# Fitting a nanobody to a DUF3791 protein

A surface that mixes hydrophobic side chains with polar and charged ones poses a double problem: a binder has to cover the greasy parts while leaving the polar groups with partners or access to water. This largely helical site on a DUF3791 domain-containing protein from Bacteroidales is such a surface. All structures and binding outcomes here are computed, and none has been checked by experiment.

Target sequence: MSQKERATEFVVFCIENLADRLGVPGSVIFNKLNSIGAISGFLYPSYESLHTQSKEYILDEIQTYISSHNLSIKL

Starting nanobody (VHH): QVQLQESGGGLVQPGGSLRLSCAASGFTVRDYYMSWVRQAPGEGREWVSSISQDGGDTYYADSVKGRFTIARDNVKNTLYLLMDSLKSDDTAVYYCARVDFSYRGETSWGQGTQVTVSS

Predicted structure:
């Protein structure tokens, strides 16, 4: 499998597991992340450093990213 | 403090309609993704519908598509679920939920309102 294909599997993993954590479908998670550019701007670039971490650590990092972008745009 | 208060449940015949309401306090509904979730007796919770912060995106479980409509009134700070063409399989306690995507954010739940579809 190519590096891009492995990173895509990681992105799907992130979406599905955050969906489970928050009790919503993956489409809601995808749309939220996409609205702040997190798919292309965070998840794919972070694949190499994040994919070896625990599920809980990865999900916490995603929610941290969302928090920092919510603060950036509330002005 | 966050509070969610569901109402509008009741007994209805198959094919009937109901409108559920969820009055929110302690936060502004338009700032959050909001959801409806249901739980039938002896089963786990089943996601039903969600609405985005701006109300432009709505999401539905396949089991309710075309029959249920989620809506929001930002002036009244209230979430709605309009239910049409009700079936016996829709019998459940319906919960309103606030989804918080932020760091350490958790989904907040109301107390639920009973919907019973019976002939």
């Amino acid at each position: 499998m190519s590096q891009k294909e492995r990173a895509t599997e990681f992105v799907v993993f992130c979406i599905e597991n955050l969906a489970d954590r928050l009790g919503v479908p993956g489409s809601v998670i995808f749309n939220k992340l996409n609205s702040i550019g997190a798919i292309s701007g965070f998840l794919y670039p972070s694949y190499e450093s994040l994919h070896t971490q625990s599920k809980e650590y990865i999900l916490d990092e995603i929610q941290t990213y969302i928090s920092s972008h919510n603060l950036s745009i509330k002005l | 403090q966050v509070q969610l208060q569901e109402s509008g449940g009741g007994l209805v015949q198959p094919g009937g309609s109901l409108r559920l309401s969820c009055a929110a306090s302690g936060f502004t509904v338009r700032d959050y993704y909001m959801s409806w979730v249901r739980q039938a007796p002896g089963e786990g919770r089943e996601w039903v519908s969600s609405i985005s912060q701006d109300g432009g995106d709505t999401y539905y479980a396949d089991s309710v598509k075309g029959r249920f409509t989620i809506a929001r009134d930002n002036v009244k700070n209230t979430l709605y679920l309009l239910m049409d063409s009700l079936k016996s399989d829709d019998t459940a306690v319906y919960y309103c939920a606030r989804v918080d995507f932020s760091y350490r954010g958790e989904t907040s739940w109301g107390q639920g309102t009973q919907v019973t579809v019976s002939s």

Residues are numbered sequentially along each chain, without an antibody numbering scheme. Each step makes one mutation in the template, meaning the best design so far, and is judged against it.

## Step 1: F101W

Q: The binder's F101, in CDR3, nestles among target residues L22, V28, I29, K32 and I66, and its backbone hydrogen-bonds to Q63. What happens with tryptophan here?

A: The variant is predicted to bind more weakly, so F101 stays. No reliable pose emerges, but the double ring may be too bulky for the space.

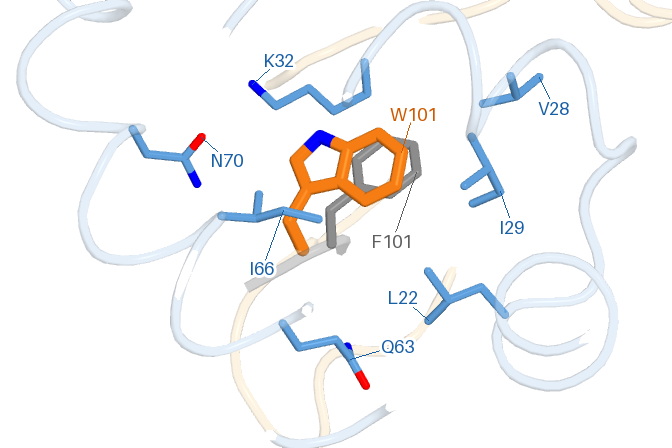
F101W, with the old side chain in gray, the new one in orange and target residues, including L22, I29 and I66, in blue. Dashes in these pictures mark polar contacts in a single prediction; a bond that most other predictions lack is treated as absent in the text.

## Step 2: F101Y

Q: Tyrosine adds a hydroxyl to the F101 ring, which lies against the target's L22, I29 and I66. How does it fare?

A: Weaker binding is predicted, and the template is unchanged. The variant's contacts are uncertain. One plausible cost is burying a hydroxyl among mostly nonpolar neighbours.

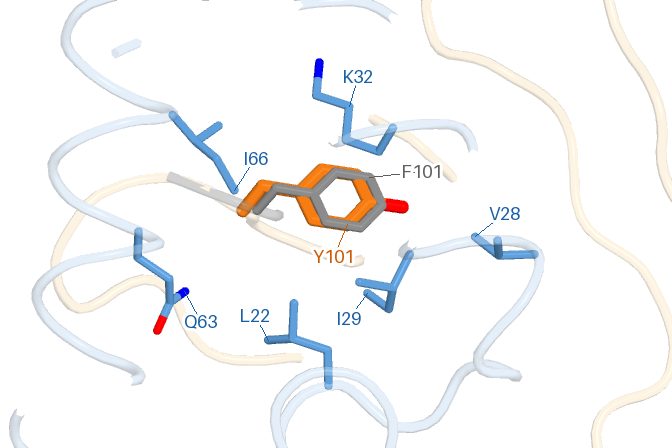
F101Y beside target residues L22, V28, I29, K32, Q63 and I66.

## Step 3: F101V

Q: Valine offers a short, branched hydrocarbon where F101 meets the target's hydrophobic patch. What follows?

A: This design is predicted to bind far more weakly and is set aside. It cannot be placed with confidence, though valine probably lacks the reach to cover what the ring covers.

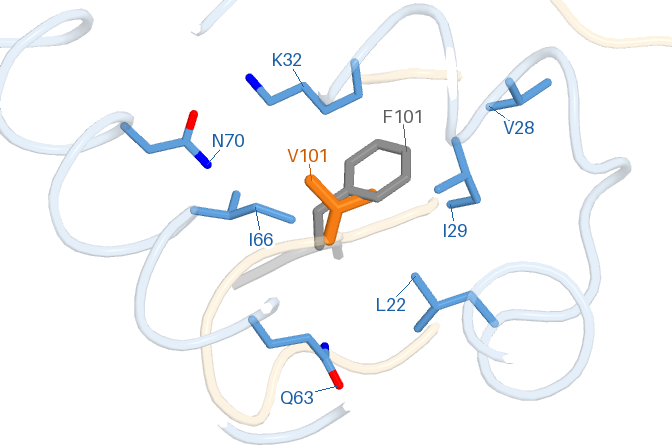
F101V with target residues including L22, V28, I29 and I66.

## Step 4: Y59E

Q: In CDR2, Y59 rests against the target's V28 and N31 and hydrogen-bonds to N31. What does glutamate do in its place?

A: Predicted binding is about the same, and the template keeps Y59. E59 gives up the packing but still hydrogen-bonds to N31, which suggests that the ring is dispensable here.

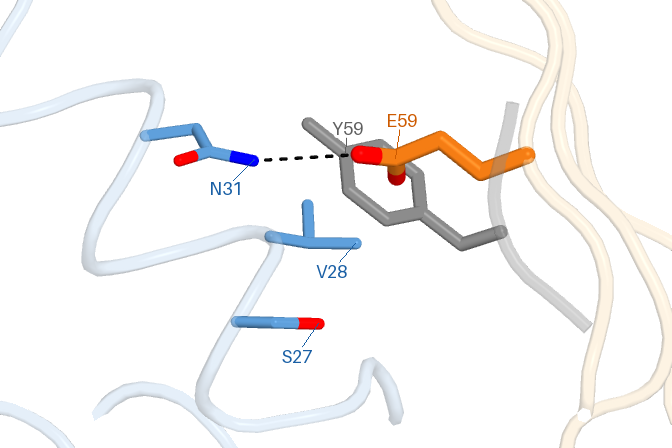
Y59E near target residues S27, V28 and N31.

## Step 5: S102Y

Q: S102, in CDR3, hydrogen-bonds through its backbone to the target's Q63. What is the effect of a tyrosine side chain?

A: The nanobody is predicted to bind more weakly, so serine remains. With no dependable pose, the cause is open. A large ring might disturb the loop shape that presents the backbone to Q63.

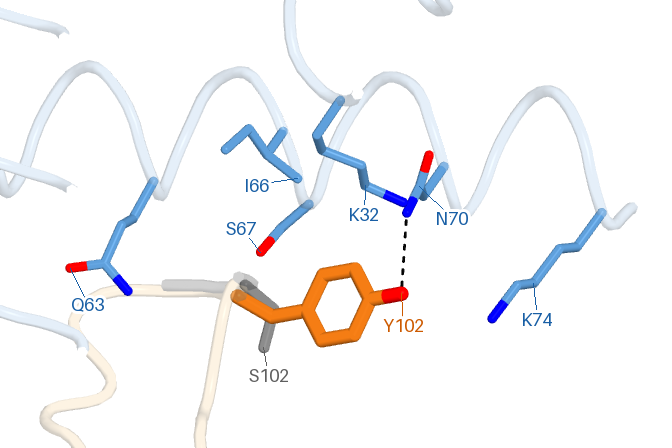
S102Y with target residues including Q63, I66, S67 and N70.

## Step 6: F101E

Q: Glutamate puts a carboxylate where F101 touches the target's L22, V28, I29, K32 and I66. How does the design respond?

A: It is predicted to bind much more weakly, and the mutation is dropped. No trustworthy pose is found. Stripping water from a charge in this greasy patch probably costs more than any attraction to K32 could repay.

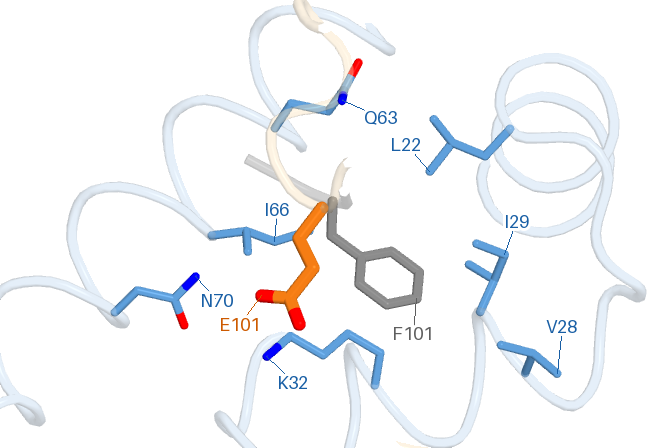
F101E laid onto the template's pose, with target residues including L22, I29, K32 and I66.

## Step 7: Y103K

Q: Y103 of CDR3 lies against the target's T64, while its backbone hydrogen-bonds to S67 and to the backbone of Q63. What if it becomes lysine?

A: Far weaker binding is predicted, so Y103 stays. The new contacts cannot be assigned reliably. A flexible, charged chain may be a poor substitute for a ring that helps seat this stretch of backbone.

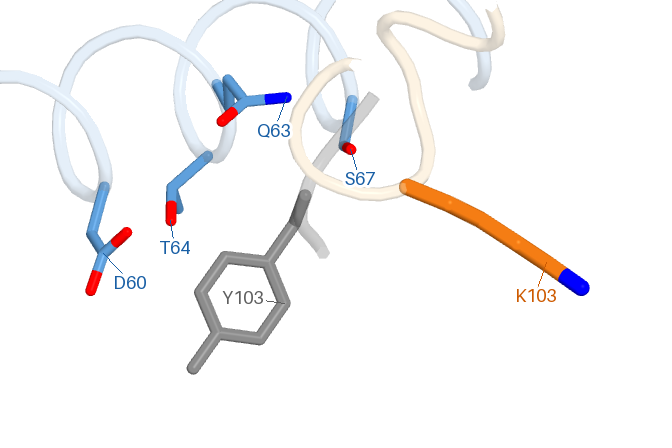
Y103K laid onto the template's pose, with target residues D60, Q63, T64 and S67.

## Step 8: Y33L

Q: In CDR1, Y33 leans on the target's V28. What comes of exchanging it for leucine?

A: The variant is predicted to bind more tightly and becomes the template. L33 also touches V28, so the contacts alone do not explain the gain. A smaller, purely aliphatic side chain may fit more comfortably against the valine.

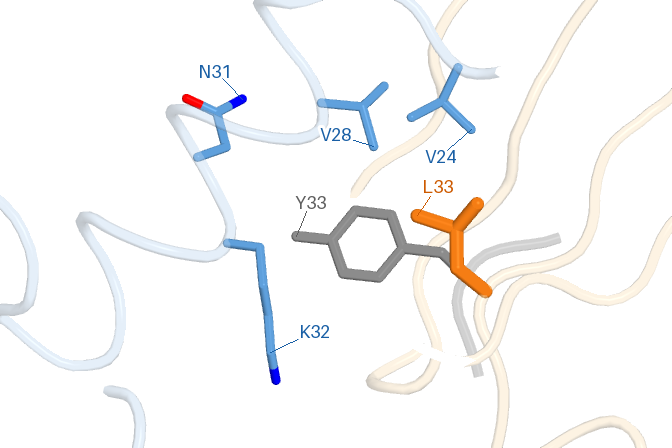
Y33L near target residues V24, V28, N31 and K32.

## Step 9: F101A

Q: With L33 in place, the binder's F101 contacts the target's L22, I29, K32 and I66 and keeps its backbone bond to Q63. What does alanine do here?

A: With alanine, the design is predicted to bind far more weakly, and F101 is retained. There is no firm pose to inspect, but a methyl group would presumably leave most of the patch uncovered.

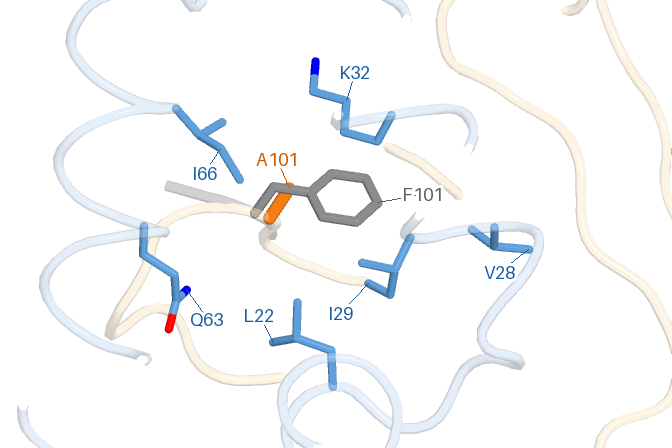
F101A laid onto the template's pose, with target residues including L22, I29, K32 and I66.

## Step 10: E106R

Q: E106, in CDR3, makes no lasting contact with the target. What happens when arginine reverses its charge?

A: Tighter binding is predicted, and R106 joins L33 in the template. It settles against the target's R21, even though this brings like charges together. Arginines can stack their flat guanidinium groups, and such packing may outweigh the repulsion.

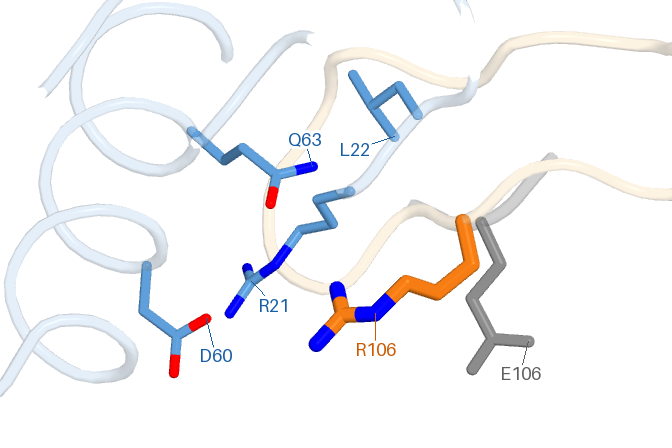
E106R with target residues R21, L22, D60 and Q63.

## Step 11: Y103R

Q: The binder's Y103 still touches the target's T64, with backbone bonds to Q63 and S67. How does arginine compare?

A: It yields a design predicted to bind more weakly, so tyrosine is kept. R103 lies against the target's D60 and T64, hydrogen-bonds to T64 and forms a salt bridge with E61. The binder's R104 also gains a salt bridge with D60. However, the backbone bonds from position 103 to Q63 and S67 disappear, and they may be worth more than the new charge pairs.

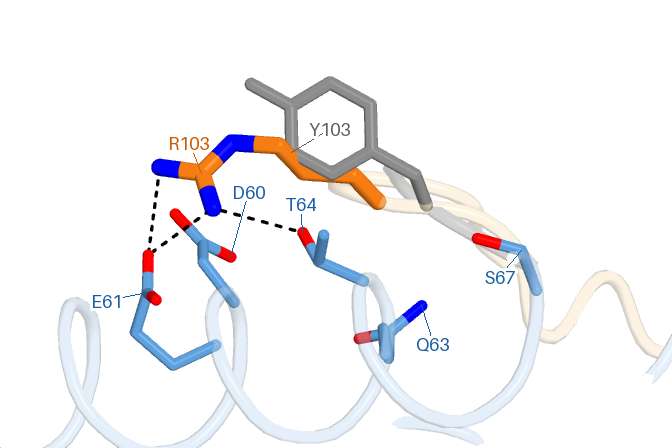
Y103R among target residues D60, E61, Q63, T64 and S67.

## Step 12: D100R

Q: In the current template, the backbone of CDR3 residue D100 hydrogen-bonds to the target's Q63. What does arginine bring?

A: The variant is predicted to bind much more weakly and is discarded. Its pose is unresolved, so contacts offer no explanation. Aspartate may support the shape of CDR3 in a way that a long, positive side chain cannot.

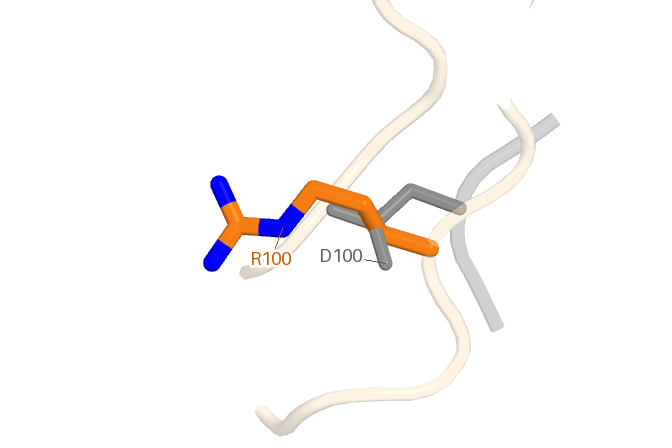
D100R, with no target residue close enough to be drawn.

## Step 13: Q53D

Q: Q53, in CDR2, only grazes the target's K32. What results from aspartate at this position?

A: The nanobody is predicted to bind more tightly, and D53 is carried forward with L33 and R106. It forms a salt bridge with K32. Turning a marginal contact into a complementary charge pair is the likely source of the gain.

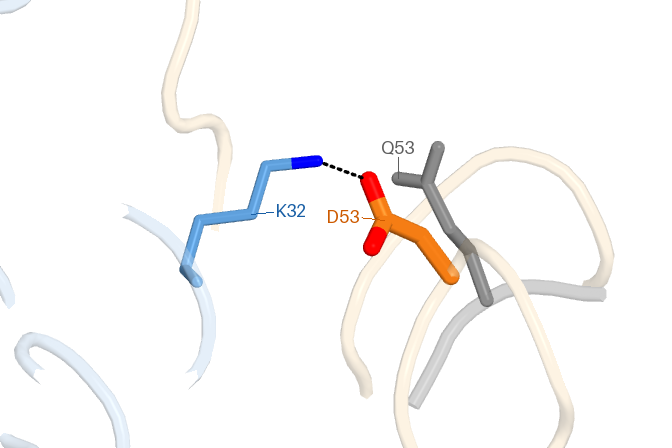
Q53D beside target residue K32.

## Step 14: R106Y

Q: The binder's R106 sits against the target's R21, positive charge beside positive charge. What if a neutral tyrosine takes over?

A: Predicted binding is far weaker, leaving the template as it is. Y106 merely brushes the target's L22, the packing against R21 is gone, and the binder's D100 loses its backbone bond to Q63. The ring may therefore unsettle other parts of CDR3.

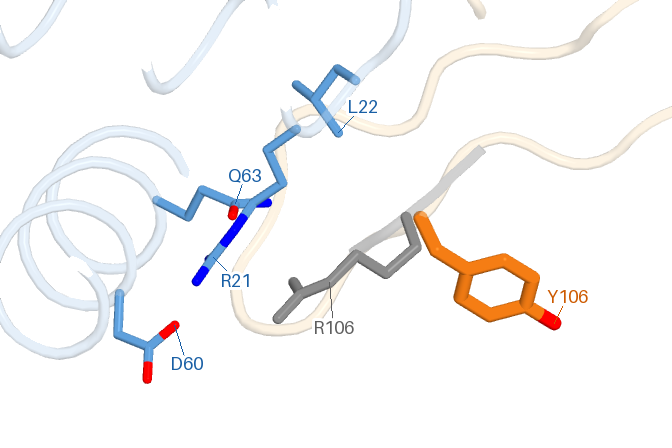
R106Y with target residues R21, L22, D60 and Q63.

## Step 15: R106D

Q: Aspartate is opposite in charge to the target's R21, which R106 touches. How does this exchange turn out?

A: The design is predicted to bind more weakly, and R106 stays. D106 makes only glancing contact with the target's L22 and no salt bridge with R21, perhaps because it is too short to reach.

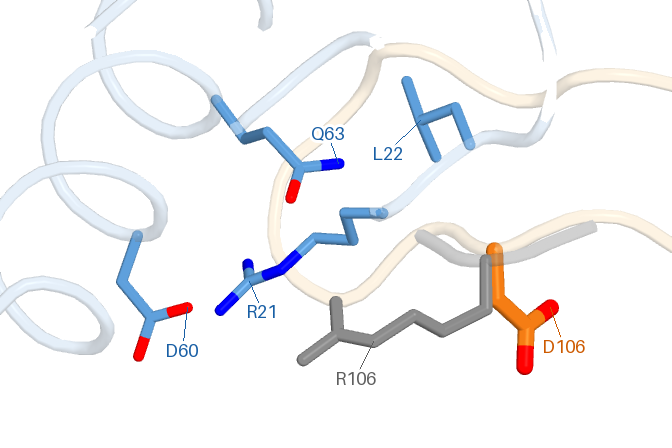
R106D near target residues R21, L22, D60 and Q63.

## Step 16: R106Q

Q: Glutamine places an uncharged polar arm where R106 meets the target's R21. What is the result?

A: This variant is predicted to bind more weakly and is not adopted. Q106 finds no stable partner on the target. Removing the like charge apparently does not make up for losing arginine's packing.

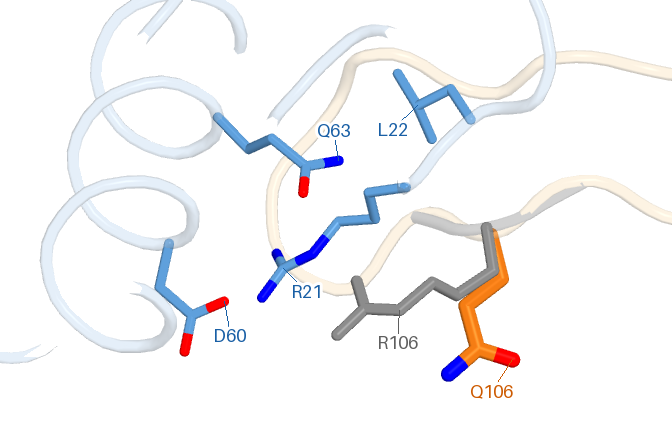
R106Q beside target residues R21, L22, D60 and Q63.

## The final design: Y33L, Q53D and E106R

The best design carries Y33L, Q53D and E106R. It is predicted to bind far more tightly than the starting nanobody, and its interface is modelled with confidence.

Final sequence: QVQLQESGGGLVQPGGSLRLSCAASGFTVRDYLMSWVRQAPGEGREWVSSISDDGGDTYYADSVKGRFTIARDNVKNTLYLLMDSLKSDDTAVYYCARVDFSYRGRTSWGQGTQVTVSS

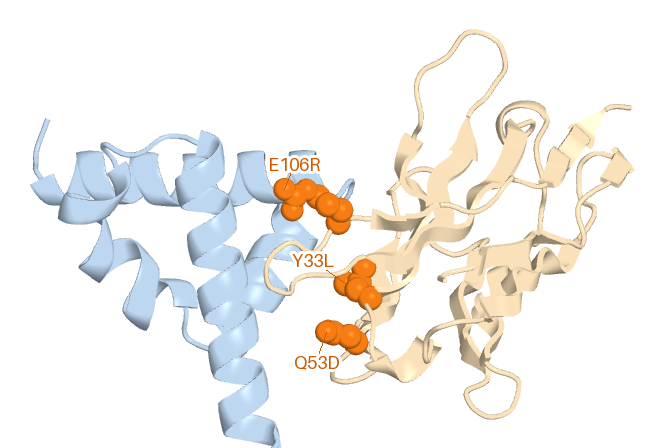
The whole final complex, with the target in pale blue, the binder in pale orange and the side chains of L33, D53 and R106 as orange spheres.

## What this target wants from a binder

The predictions favor an interface carried by CDR3, with phenylalanine at 101 against the target's L22, I29, K32 and I66. Larger and hydroxylated rings do worse there, and small or acidic side chains far worse. Around it, the backbones of binder residues 100 to 103 and 105 hydrogen-bond to the target's Q63. D100, S102 and Y103 are preferred over the replacements tried, even one that adds salt bridges. At 106, arginine packed against the target's R21 is favored over acidic, amide and aromatic alternatives.

Outside CDR3, the predictions favor leucine at 33 against the target's V28 and aspartate at 53 paired with K32. Binder position 59 accepts tyrosine or glutamate, both of which hydrogen-bond to the target's N31.

The computed results argue against resizing the ring at 101, adding bulk at 100 or 102, trading backbone hydrogen bonds for charge pairs, and choosing a side chain by charge alone.